# A nanobody against a DUF433 domain-containing protein

The starting design was a nanobody (VHH) modelled against a DUF433 domain-containing protein from the FCB group, facing it with all three complementarity-determining regions (CDRs) and part of its framework. However believable, every structure and binding effect here was predicted, not measured.

Target sequence: MKFQRITISADQMGGLPCIRGLRIPVSVIVDLVAANTSDEEILRLYPDLEPEDIREALAYAAVAVRERELPLQMTP

Starting nanobody: QVQLVESGGGLVQAGGSLRLSCAASGFTDSYLRIYWYRQAPGKEREWVAAIDSDDGDTRYADSVKGRFTISRDNAKNTVYLQMNSLKPEDTAVYYCNVVSYSLTSGPKGYWGQGTQVTVSA

Co-folded model of the target and the binder:
Amino acid sequence: MKFQRITISADQMGGLPCIRGLRIPVSVIVDLVAANTSDEEILRLYPDLEPEDIREALAYAAVAVRERELPLQMTP
Amino acid sequence: QVQLVESGGGLVQAGGSLRLSCAASGFTDSYLRIYWYRQAPGKEREWVAAIDSDDGDTRYADSVKGRFTISRDNAKNTVYLQMNSLKPEDTAVYYCNVVSYSLTSGPKGYWGQGTQVTVSA
């Protein structure tokens, strides 16, 4: 799957995936959606985003989750 | 405490230039994007320009591309808007807006009080 709107650079936010070279990480978009923030509210907060950025950020996150597991258990 | 102070507005003739400043202090969050907006009388507030807090990525609304330049001075913690080739249509109150993000509190927008720019024909 190709992600045309996702950028990764060691010089930006330590290499976190971001939207189109902006200082807006994919994780911020995912957090906003998870908090029930509407697309309209996200675009008001970040007016240089486009609606397609939100869709692609979520698609990227879905692929990333399939590629690794998060540790959900505490270990002593 | 977060503080945003705009300055540099004034009266200028069409074709002239002004430089606006936004002095920002008190930010501890790691995800900052800084915007200039403007609001003309009887119109909705509109976005004008954006810059990242640390790497200088800049974006512009189509209405100002090629005439306005956003920049920052890291040593002064200040963002600038250089406005050239001004038109009467650029007359507005200009606002600085900072969007910060914390993993625990999410994104939060902060606004200055605005600075008036008036462009006479």
């Amino acid at each position: 799957m190709k992600f045309q709107r996702i950028t990764i650079s060691a010089d930006q936010m330590g290499g976190l995936p971001c939207i189109r070279g902006l200082r807006i990480p994919v994780s911020v978009i995912v957090d906003l959606v998870a908090a029930n923030t509407s697309d309209e509210e996200i675009l008001r907060l970040y007016p240089d985003l486009e609606p397609e950025d939100i869709r692609e950020a979520l698609a990227y996150a879905a692929v990333a989750v399939r590629e690794r597991e998060l540790p959900l258990q505490m270990t002593p | 405490q977060v503080q945003l102070v705009e300055s540099g507005g004034g009266l200028v003739q069409a074709g002239g230039s002004l430089r606006l400043s936004c002095a920002a202090s008190g930010f501890t969050d790691s995800y900052l994007r800084i915007y200039w907006y403007r609001q003309a009388p009887g119109k909705e507030r509109e976005w004008v320009a954006a810059i990242d807090s640390d790497d200088g990525d800049t974006r512009y609304a189509d209405s100002v591309k090629g005439r306005f330049t956003i920049s920052r001075d890291n040593a002064k913690n200040t963002v600038y808007l250089q406005m050239n080739s001004l038109k009467p249509e650029d007359t507005a109150v200009y606002y600085c807006n900072v969007v910060s993000y914390s993993l625990t509190s999410g994104p939060k927008g902060y606004w200055g009080q605005g600075t008036q720019v008036t462009v006479s024909a």

Numbering runs sequentially along each chain and follows no antibody scheme.

In CDR1, Tyr31 lay against target Met13, while Arg33 and Tyr35 converged on target Asp48. Framework residues Tyr37 and Trp47 met the adjacent target Pro47. CDR2 faced the target loop around Arg23, with which binder Asp54 formed a salt bridge. In CDR3, Val99, Tyr101 and Pro107 covered a largely helical target surface that included Val28, Leu32 and Leu45.

Each mutant was compared with the parent sequence, the best design up to that point. Mutations came in pairs, so the reasons offered for outcomes are inferences.

## 1. p.Ala50Ile and p.Asp52Ile

In CDR2, Ala50 grazed target Asp48, while Asp52 lay against target Arg23 and hydrogen-bonded to its backbone. With isoleucine at both positions, the binder was predicted to bind less strongly than the parent sequence. No reliable pose emerged, but isoleucine's side chain cannot form that hydrogen bond, which may have contributed.

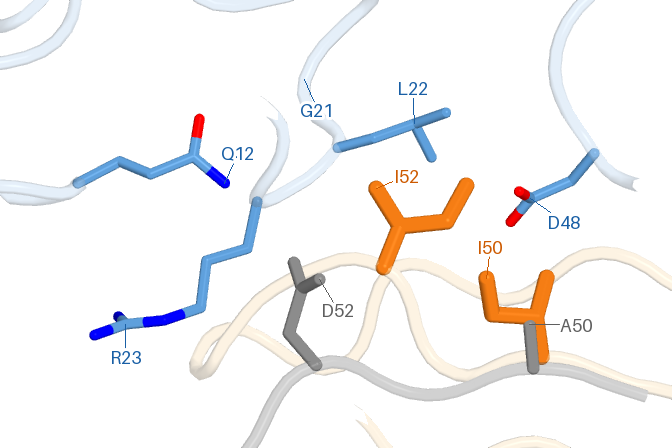
Mutations p.Asp52Ile and p.Ala50Ile overlaid on the parent pose, with old side chains gray, new ones orange and target residues, including Arg23 and Asp48, blue. In every panel, a dashed line is a polar contact in that particular model; the text goes by what most predictions agree on, which may be fewer bonds.

## 2. p.Asp52Glu and p.Asp55Gln

Binder Asp52 held the backbone of target Arg23, and Asp55, also in CDR2, hydrogen-bonded to target Gln12. The binder bearing these mutations was predicted to stick far worse than the parent sequence. Its placement was uncertain. Glutamate kept the charge at position 52, suggesting that the extra length, the change at 55, or both were costly.

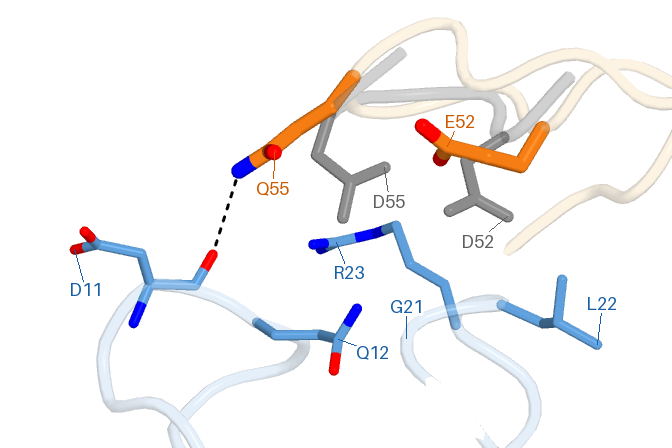
Mutations p.Asp52Glu and p.Asp55Gln near target Gln12 and Arg23.

## 3. p.Tyr31Leu and p.Leu32Phe

In CDR1, Tyr31 rested on target Met13, and Leu32 just reached target Arg23. Applied to the parent sequence, the pair disfavored predicted binding. The new contacts could not be established. Moving the aromatic ring one position along may have spoiled the loop's fit, even though both sites stayed hydrophobic.

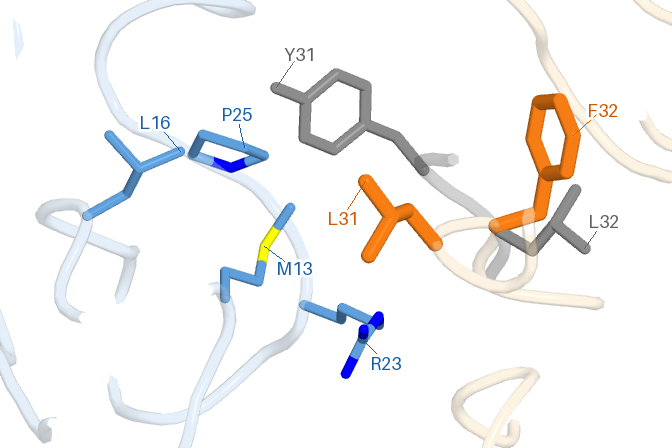
Mutations p.Tyr31Leu and p.Leu32Phe near target Met13, Arg23 and Pro25.

## 4. p.Tyr35His and p.Asp57Asn

Binder Tyr35 lay across target Tyr46, Pro47 and Asp48, hydrogen-bonding to the last; Asp57 in CDR2 skimmed target Gly21 and Leu22. Following these mutations, the modelled complex showed severely impaired binding and no dependable arrangement. Histidine, being shorter, may have been unable to reproduce tyrosine's packing and hydrogen bond together.

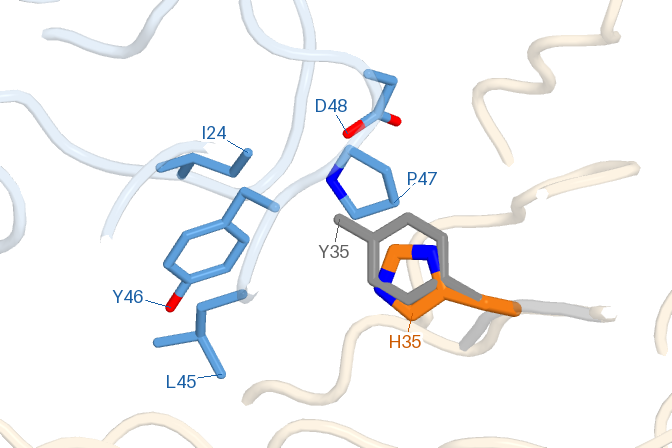
Mutation p.Tyr35His overlaid on the parent pose, beside target Tyr46, Pro47 and Asp48.

## 5. p.Ser53Ala and p.Arg59Tyr

In CDR2, Ser53 brushed target Arg23. Binder Arg59 leaned on target Leu22 and hydrogen-bonded to the backbone of target Arg20, despite the two arginines' like charges. With these mutations, binding was expected to be badly compromised. The pose was unresolved, but the backbone bond may have been worth more than any relief from repulsion.

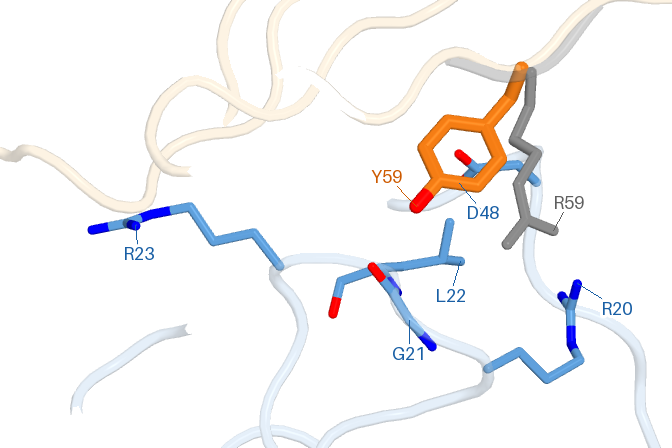
Mutation p.Arg59Tyr overlaid on the parent pose, beside target Arg20 and Leu22.

## 6. p.Asp52Met and p.Ser53Gly

Both binder residues faced target Arg23, Asp52 bonding to its backbone and Ser53 making marginal contact. Edited this way, the binder was predicted to bind much less strongly and could not be placed reliably. Methionine removed the carboxylate, and glycine may have loosened CDR2.

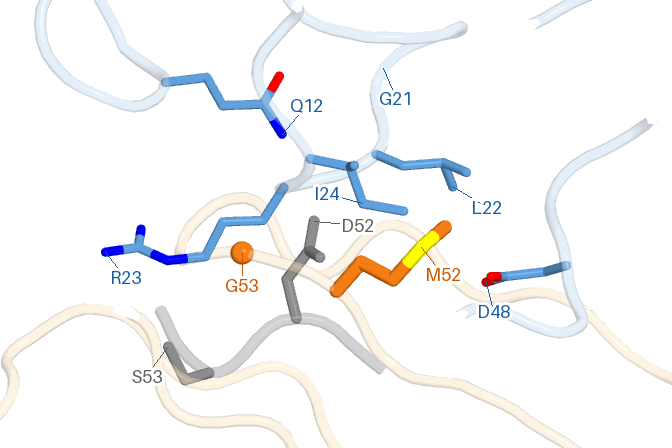
Mutations p.Asp52Met and p.Ser53Gly overlaid on the parent pose, near target Leu22 and Arg23.

## 7. p.Ser30Lys and p.Asp57Ser

Ser30 in CDR1 lightly touched target Arg23, as binder Asp57 did target Gly21 and Leu22. This mutant was computed to stick worse than the parent sequence, with no settled pose. Such faint contacts explain little, though adding positive charge near the target's arginine-bearing loop may have been unfavorable.

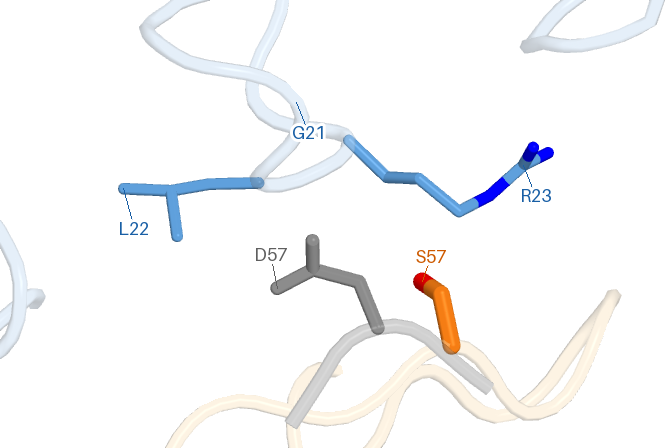
Mutation p.Asp57Ser near target Gly21, Leu22 and Arg23.

## 8. p.Leu32Gln and p.Tyr35Trp

Binder Leu32 sat at the edge of target Arg23, while Tyr35 covered the target stretch from Tyr46 to Asp48. Introduced into the parent sequence, these mutations strongly disfavored predicted binding. The geometry remained unclear. Tryptophan is bulkier than tyrosine and lacks its hydroxyl, so an aromatic ring alone may not have sufficed.

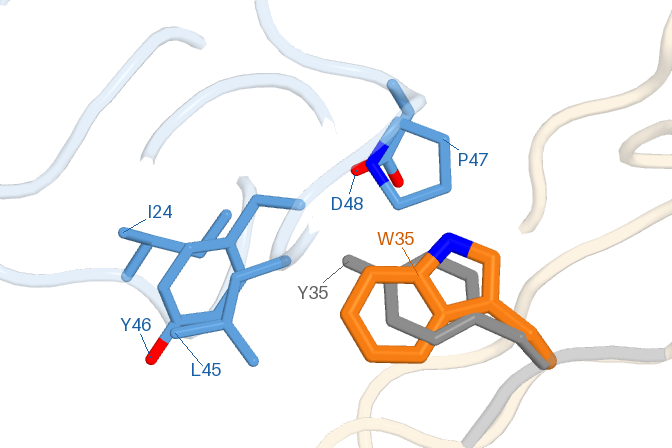
Mutation p.Tyr35Trp overlaid on the parent pose, beside target Tyr46, Pro47 and Asp48.

## 9. p.Arg33Phe and p.Tyr35Glu

Binder Arg33 lay along target Leu22 and Ile24 and formed a salt bridge with target Asp48, the hydrogen-bond partner of binder Tyr35. After both were replaced, the complex showed impaired predicted binding. No trustworthy pose was found, but removing a positive partner and placing an acid near target Asp48 plausibly turned attraction into repulsion.

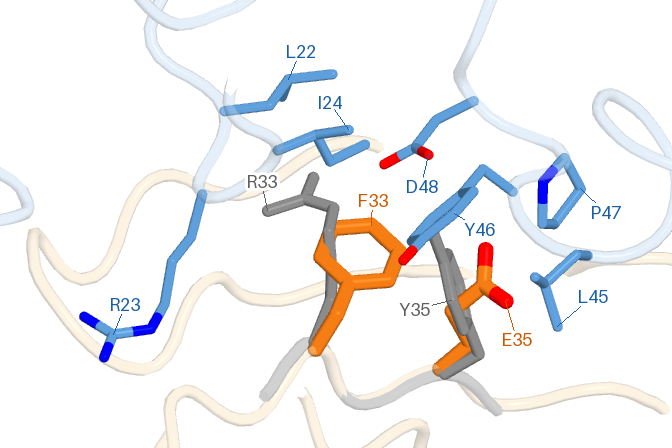
Mutations p.Arg33Phe and p.Tyr35Glu overlaid on the parent pose, near target Ile24 and Asp48.

## 10. p.Tyr35Leu and p.Leu103Lys

Binder Tyr35 engaged target Tyr46, Pro47 and Asp48, whereas Leu103 in CDR3 only grazed target Asp31. With these changes, binding was expected to be heavily compromised. The mutant's orientation was uncertain; leucine offered neither tyrosine's ring nor its hydroxyl, a likely part of the cost.

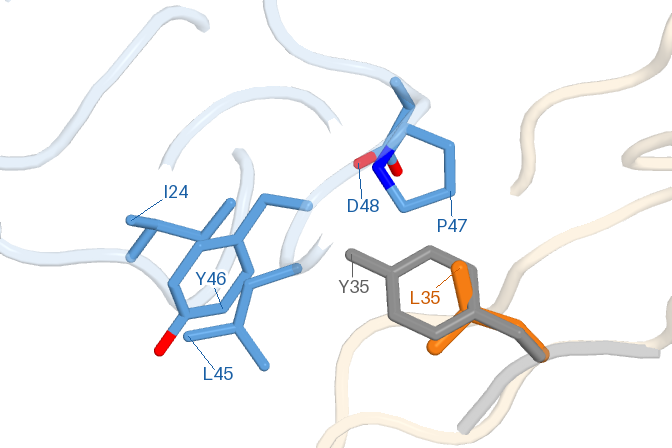
Mutation p.Tyr35Leu overlaid on the parent pose, beside target Tyr46, Pro47 and Asp48.

## 11. p.Leu103Phe and p.Gly106Leu

In CDR3, Leu103 scarcely met target Asp31, and Gly106 had no consistent partner. With these mutations, the binder was predicted to bind more strongly, and it became the parent sequence.

Binder Phe103 now rested on target Leu16, and Leu106 lay against the target's helical Asp31, Leu32 and Ala35. Binder Pro107 also gained contact with target Val28. The larger nonpolar side chains probably buried previously unused surface, although their contributions could not be separated.

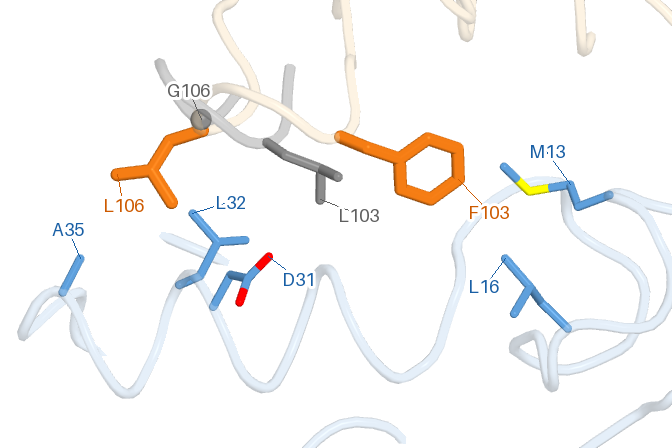
Mutations p.Leu103Phe and p.Gly106Leu near target Leu16, Asp31, Leu32 and Ala35.

## 12. p.Asp55Gly and p.Gly109Asp

Binder Asp55 hydrogen-bonded to target Gln12, while Gly109 in CDR3 brushed target Leu45. The binder bearing both mutations was predicted to stick better than the parent sequence, so they too were carried forward.

Gly55 had no lasting target contact, but Asp109 formed a salt bridge with target Arg44 and leaned on target Leu45. Elsewhere, binder Leu32 gained packing against target Pro25 and Val28, and Ser53 a hydrogen bond to target Arg23. Binder Tyr31 lost contact with target Met13 and Arg23, as did Leu106 with target Asp31. The new charge pair and resettled loops may have outweighed the losses.

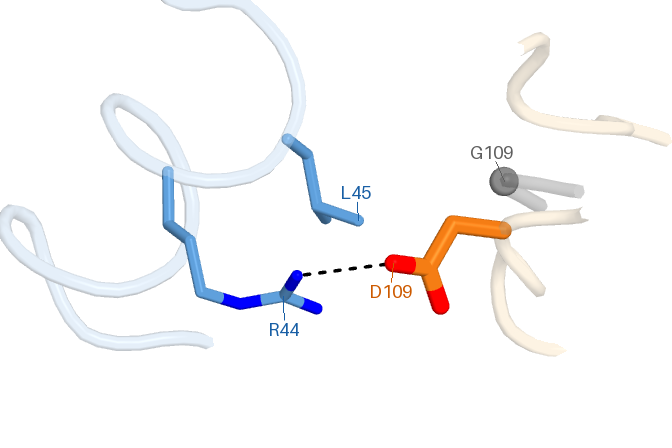
Mutation p.Gly109Asp beside target Arg44 and Leu45.

## 13. p.Leu32Ser and p.Arg59Tyr

Binder Leu32 now nestled against target Pro25, Val28 and Tyr46, while Arg59 still held the backbone of target Arg20. Applied to the parent sequence, this pair greatly disfavored modelled binding.

Ser32 made no stable target contact, and Tyr59 kept target Leu22 but lost the hydrogen bond. Binder Asp52 also lost its bond to the target backbone. Less hydrophobic packing and a looser grip on the loop probably both mattered.

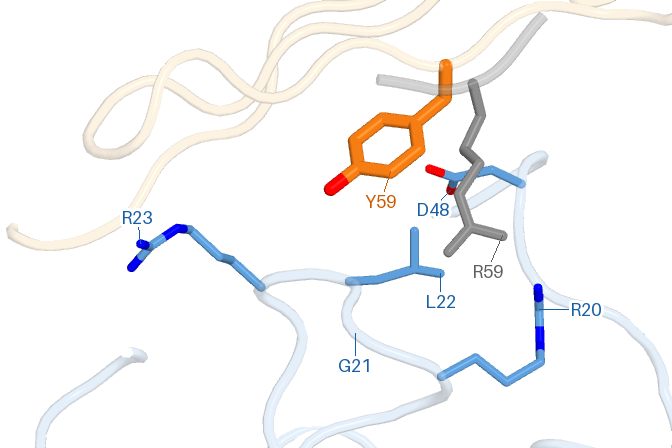
Mutation p.Arg59Tyr near target Arg20 and Leu22.

## 14. p.Leu32Ile and p.Arg33Leu

Binder Leu32 occupied the patch around target Val28, and Arg33 paired with target Asp48. Following these mutations, the computed complex showed sharply impaired binding and no clear pose. Leucine could not preserve the salt bridge, and isoleucine's different branching may have disturbed the neighboring packing.

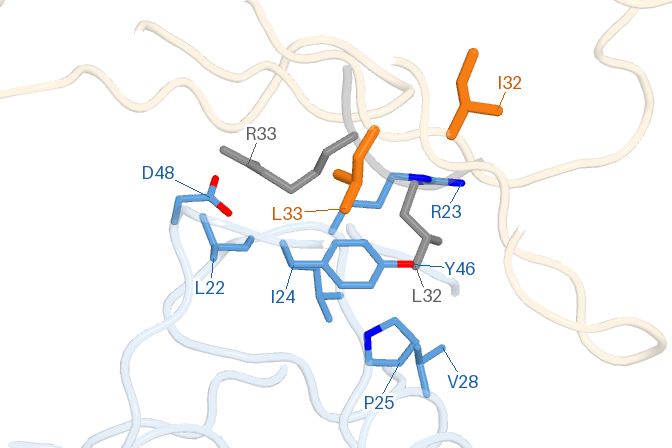
Mutations p.Leu32Ile and p.Arg33Leu overlaid on the parent pose, near target Pro25, Val28 and Asp48.

## 15. p.Ala50Asn and p.Tyr101His

Binder Ala50 just reached target Asp48; Tyr101 in CDR3 lay on target Val28 and Asp31, hydrogen-bonding to the latter. With both replaced, binding was expected to be seriously compromised.

Asn50 gained packing and a hydrogen bond with target Asp48, but His101 retained only target Val28. Binder Leu32 also slipped off target Pro25 and Val28. Gains here and elsewhere apparently did not repay these losses: a new hydrogen bond need not mean a better interface.

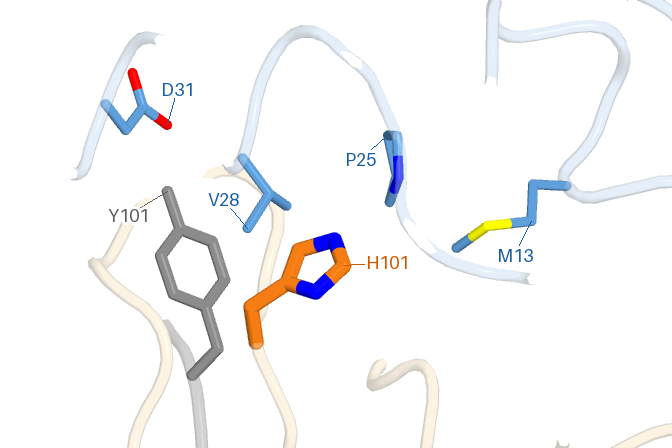
Mutation p.Tyr101His near target Val28 and Asp31.

## 16. p.Arg33Tyr and p.Ser53Arg

Binder Arg33 supplied the salt bridge to target Asp48, and Ser53 a hydrogen bond to target Arg23. So mutated, the binder was predicted to bind far less strongly. Its contacts could not be assigned, but tyrosine lacked the bridging charge, and the new arginine may have repelled target Arg23.

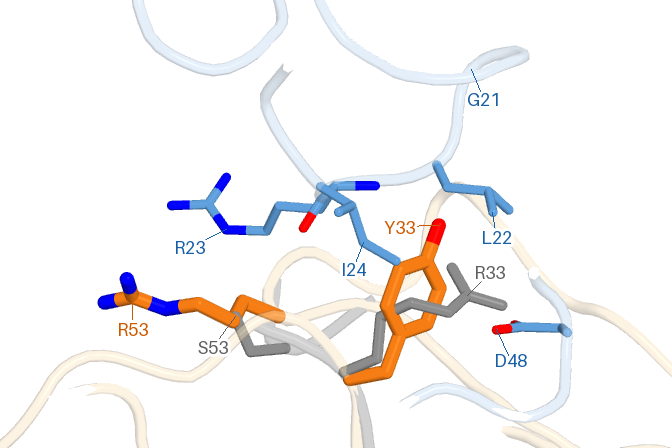
Mutations p.Arg33Tyr and p.Ser53Arg overlaid on the parent pose, near target Arg23 and Asp48.

## 17. p.Asp52His and p.Asp109Thr

Binder Asp52 bonded to the backbone of target Arg23, while Asp109 paired with target Arg44. This mutant was predicted to stick much worse than the parent sequence.

His52 still touched target Arg23, but neither it nor binder Ser53 hydrogen-bonded there. Thr109 lost the salt bridge and merely skimmed target Leu45. Extra packing by binder Arg59 and Leu106 seemingly could not replace these polar interactions.

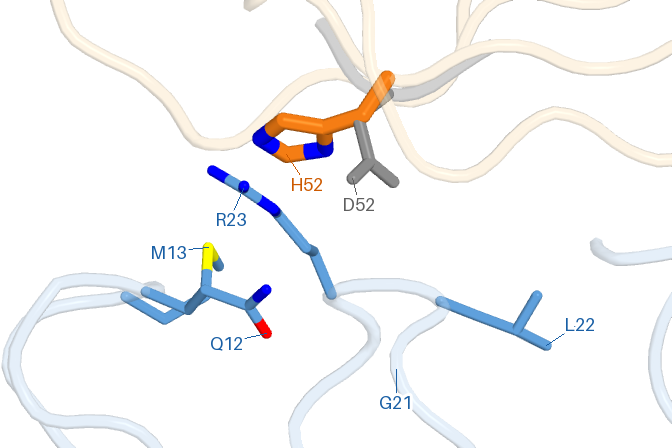
Mutation p.Asp52His near target Leu22 and Arg23.

## 18. p.Arg33Met and p.Asp52Trp

Binder Arg33 and Asp52 made polar links to target Asp48 and Arg23, respectively. Replacing both in the parent sequence strongly disfavored computed binding. No convincing pose resulted. Methionine could not form the salt bridge, and tryptophan may have crowded the target loop.

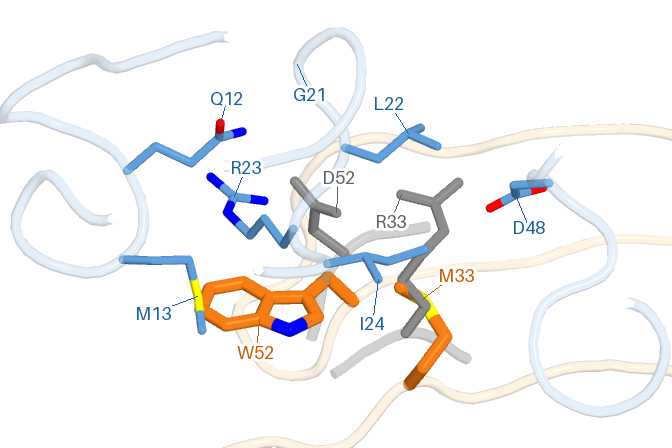
Mutations p.Arg33Met and p.Asp52Trp near target Arg23, Ile24 and Asp48.

## 19. p.Leu32Gln and p.Asp57Leu

Binder Leu32 contacted target Pro25, Val28 and Tyr46, and Asp57 rested on target Gly21 and Leu22. Following these mutations, the modelled complex showed impaired binding.

Leu57 kept the same target partners, but Gln32 left its patch and only grazed target Arg23. Despite some new packing elsewhere, binder Asp109 lost its salt bridge to target Arg44. Polar glutamine probably suited the hydrophobic patch poorly.

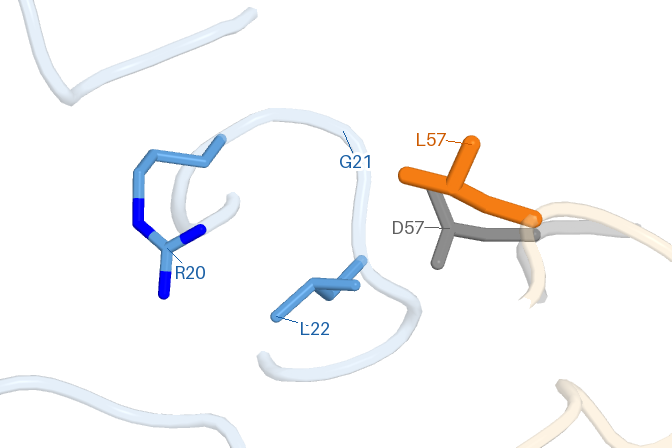
Mutation p.Asp57Leu near target Gly21 and Leu22.

## The final design and what the target wanted

The best design was mutant 12, which carried p.Asp55Gly, p.Leu103Phe, p.Gly106Leu and p.Gly109Asp. It was predicted to bind far better than the starting nanobody, and its interface was modelled with moderate confidence.

Final nanobody: QVQLVESGGGLVQAGGSLRLSCAASGFTDSYLRIYWYRQAPGKEREWVAAIDSDGGDTRYADSVKGRFTISRDNAKNTVYLQMNSLKPEDTAVYYCNVVSYSFTSLPKDYWGQGTQVTVSA

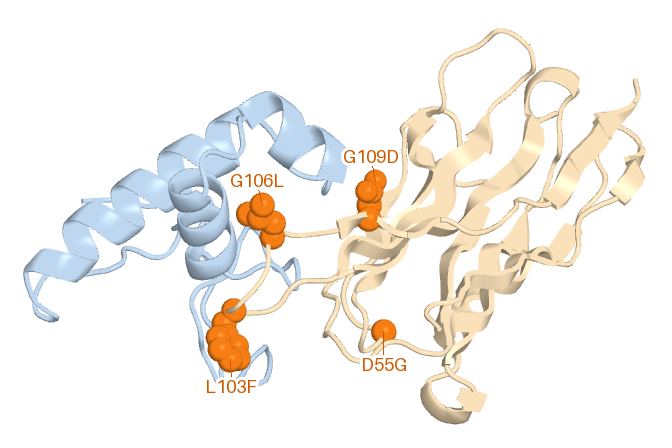
The final complex, with the target pale blue, the binder pale orange and side chains differing from the start shown as orange spheres.

The predictions favored keeping a precise polar core. In the binder, this meant positive Arg33 and the ring and hydroxyl of Tyr35 at target Asp48, with aromatic Tyr37 and Trp47 against target Pro47. It also meant short, polar Asp52, Ser53 and Asp54 around target Arg23, and long Arg59 reaching the backbone of target Arg20.

Toward the target's helices, the favored binder offered nonpolar Leu32, Val99 and Pro107, a hydrogen bond from Tyr101 to target Asp31, and acidic Asp109 opposite target Arg44. Larger hydrophobic residues at binder positions 103 and 106 helped as a pair, though neither remained among the main final contacts. Both improvements included enlarging CDR3 residues that had made little contact.

The predictions argued against replacing binder Arg33, Tyr35, Asp52 or Arg59, making binder position 32 polar, shortening Tyr101, or adding positive charge near target Arg23. Because every mutation came with a partner, these cautions rest on combinations and not on isolated changes.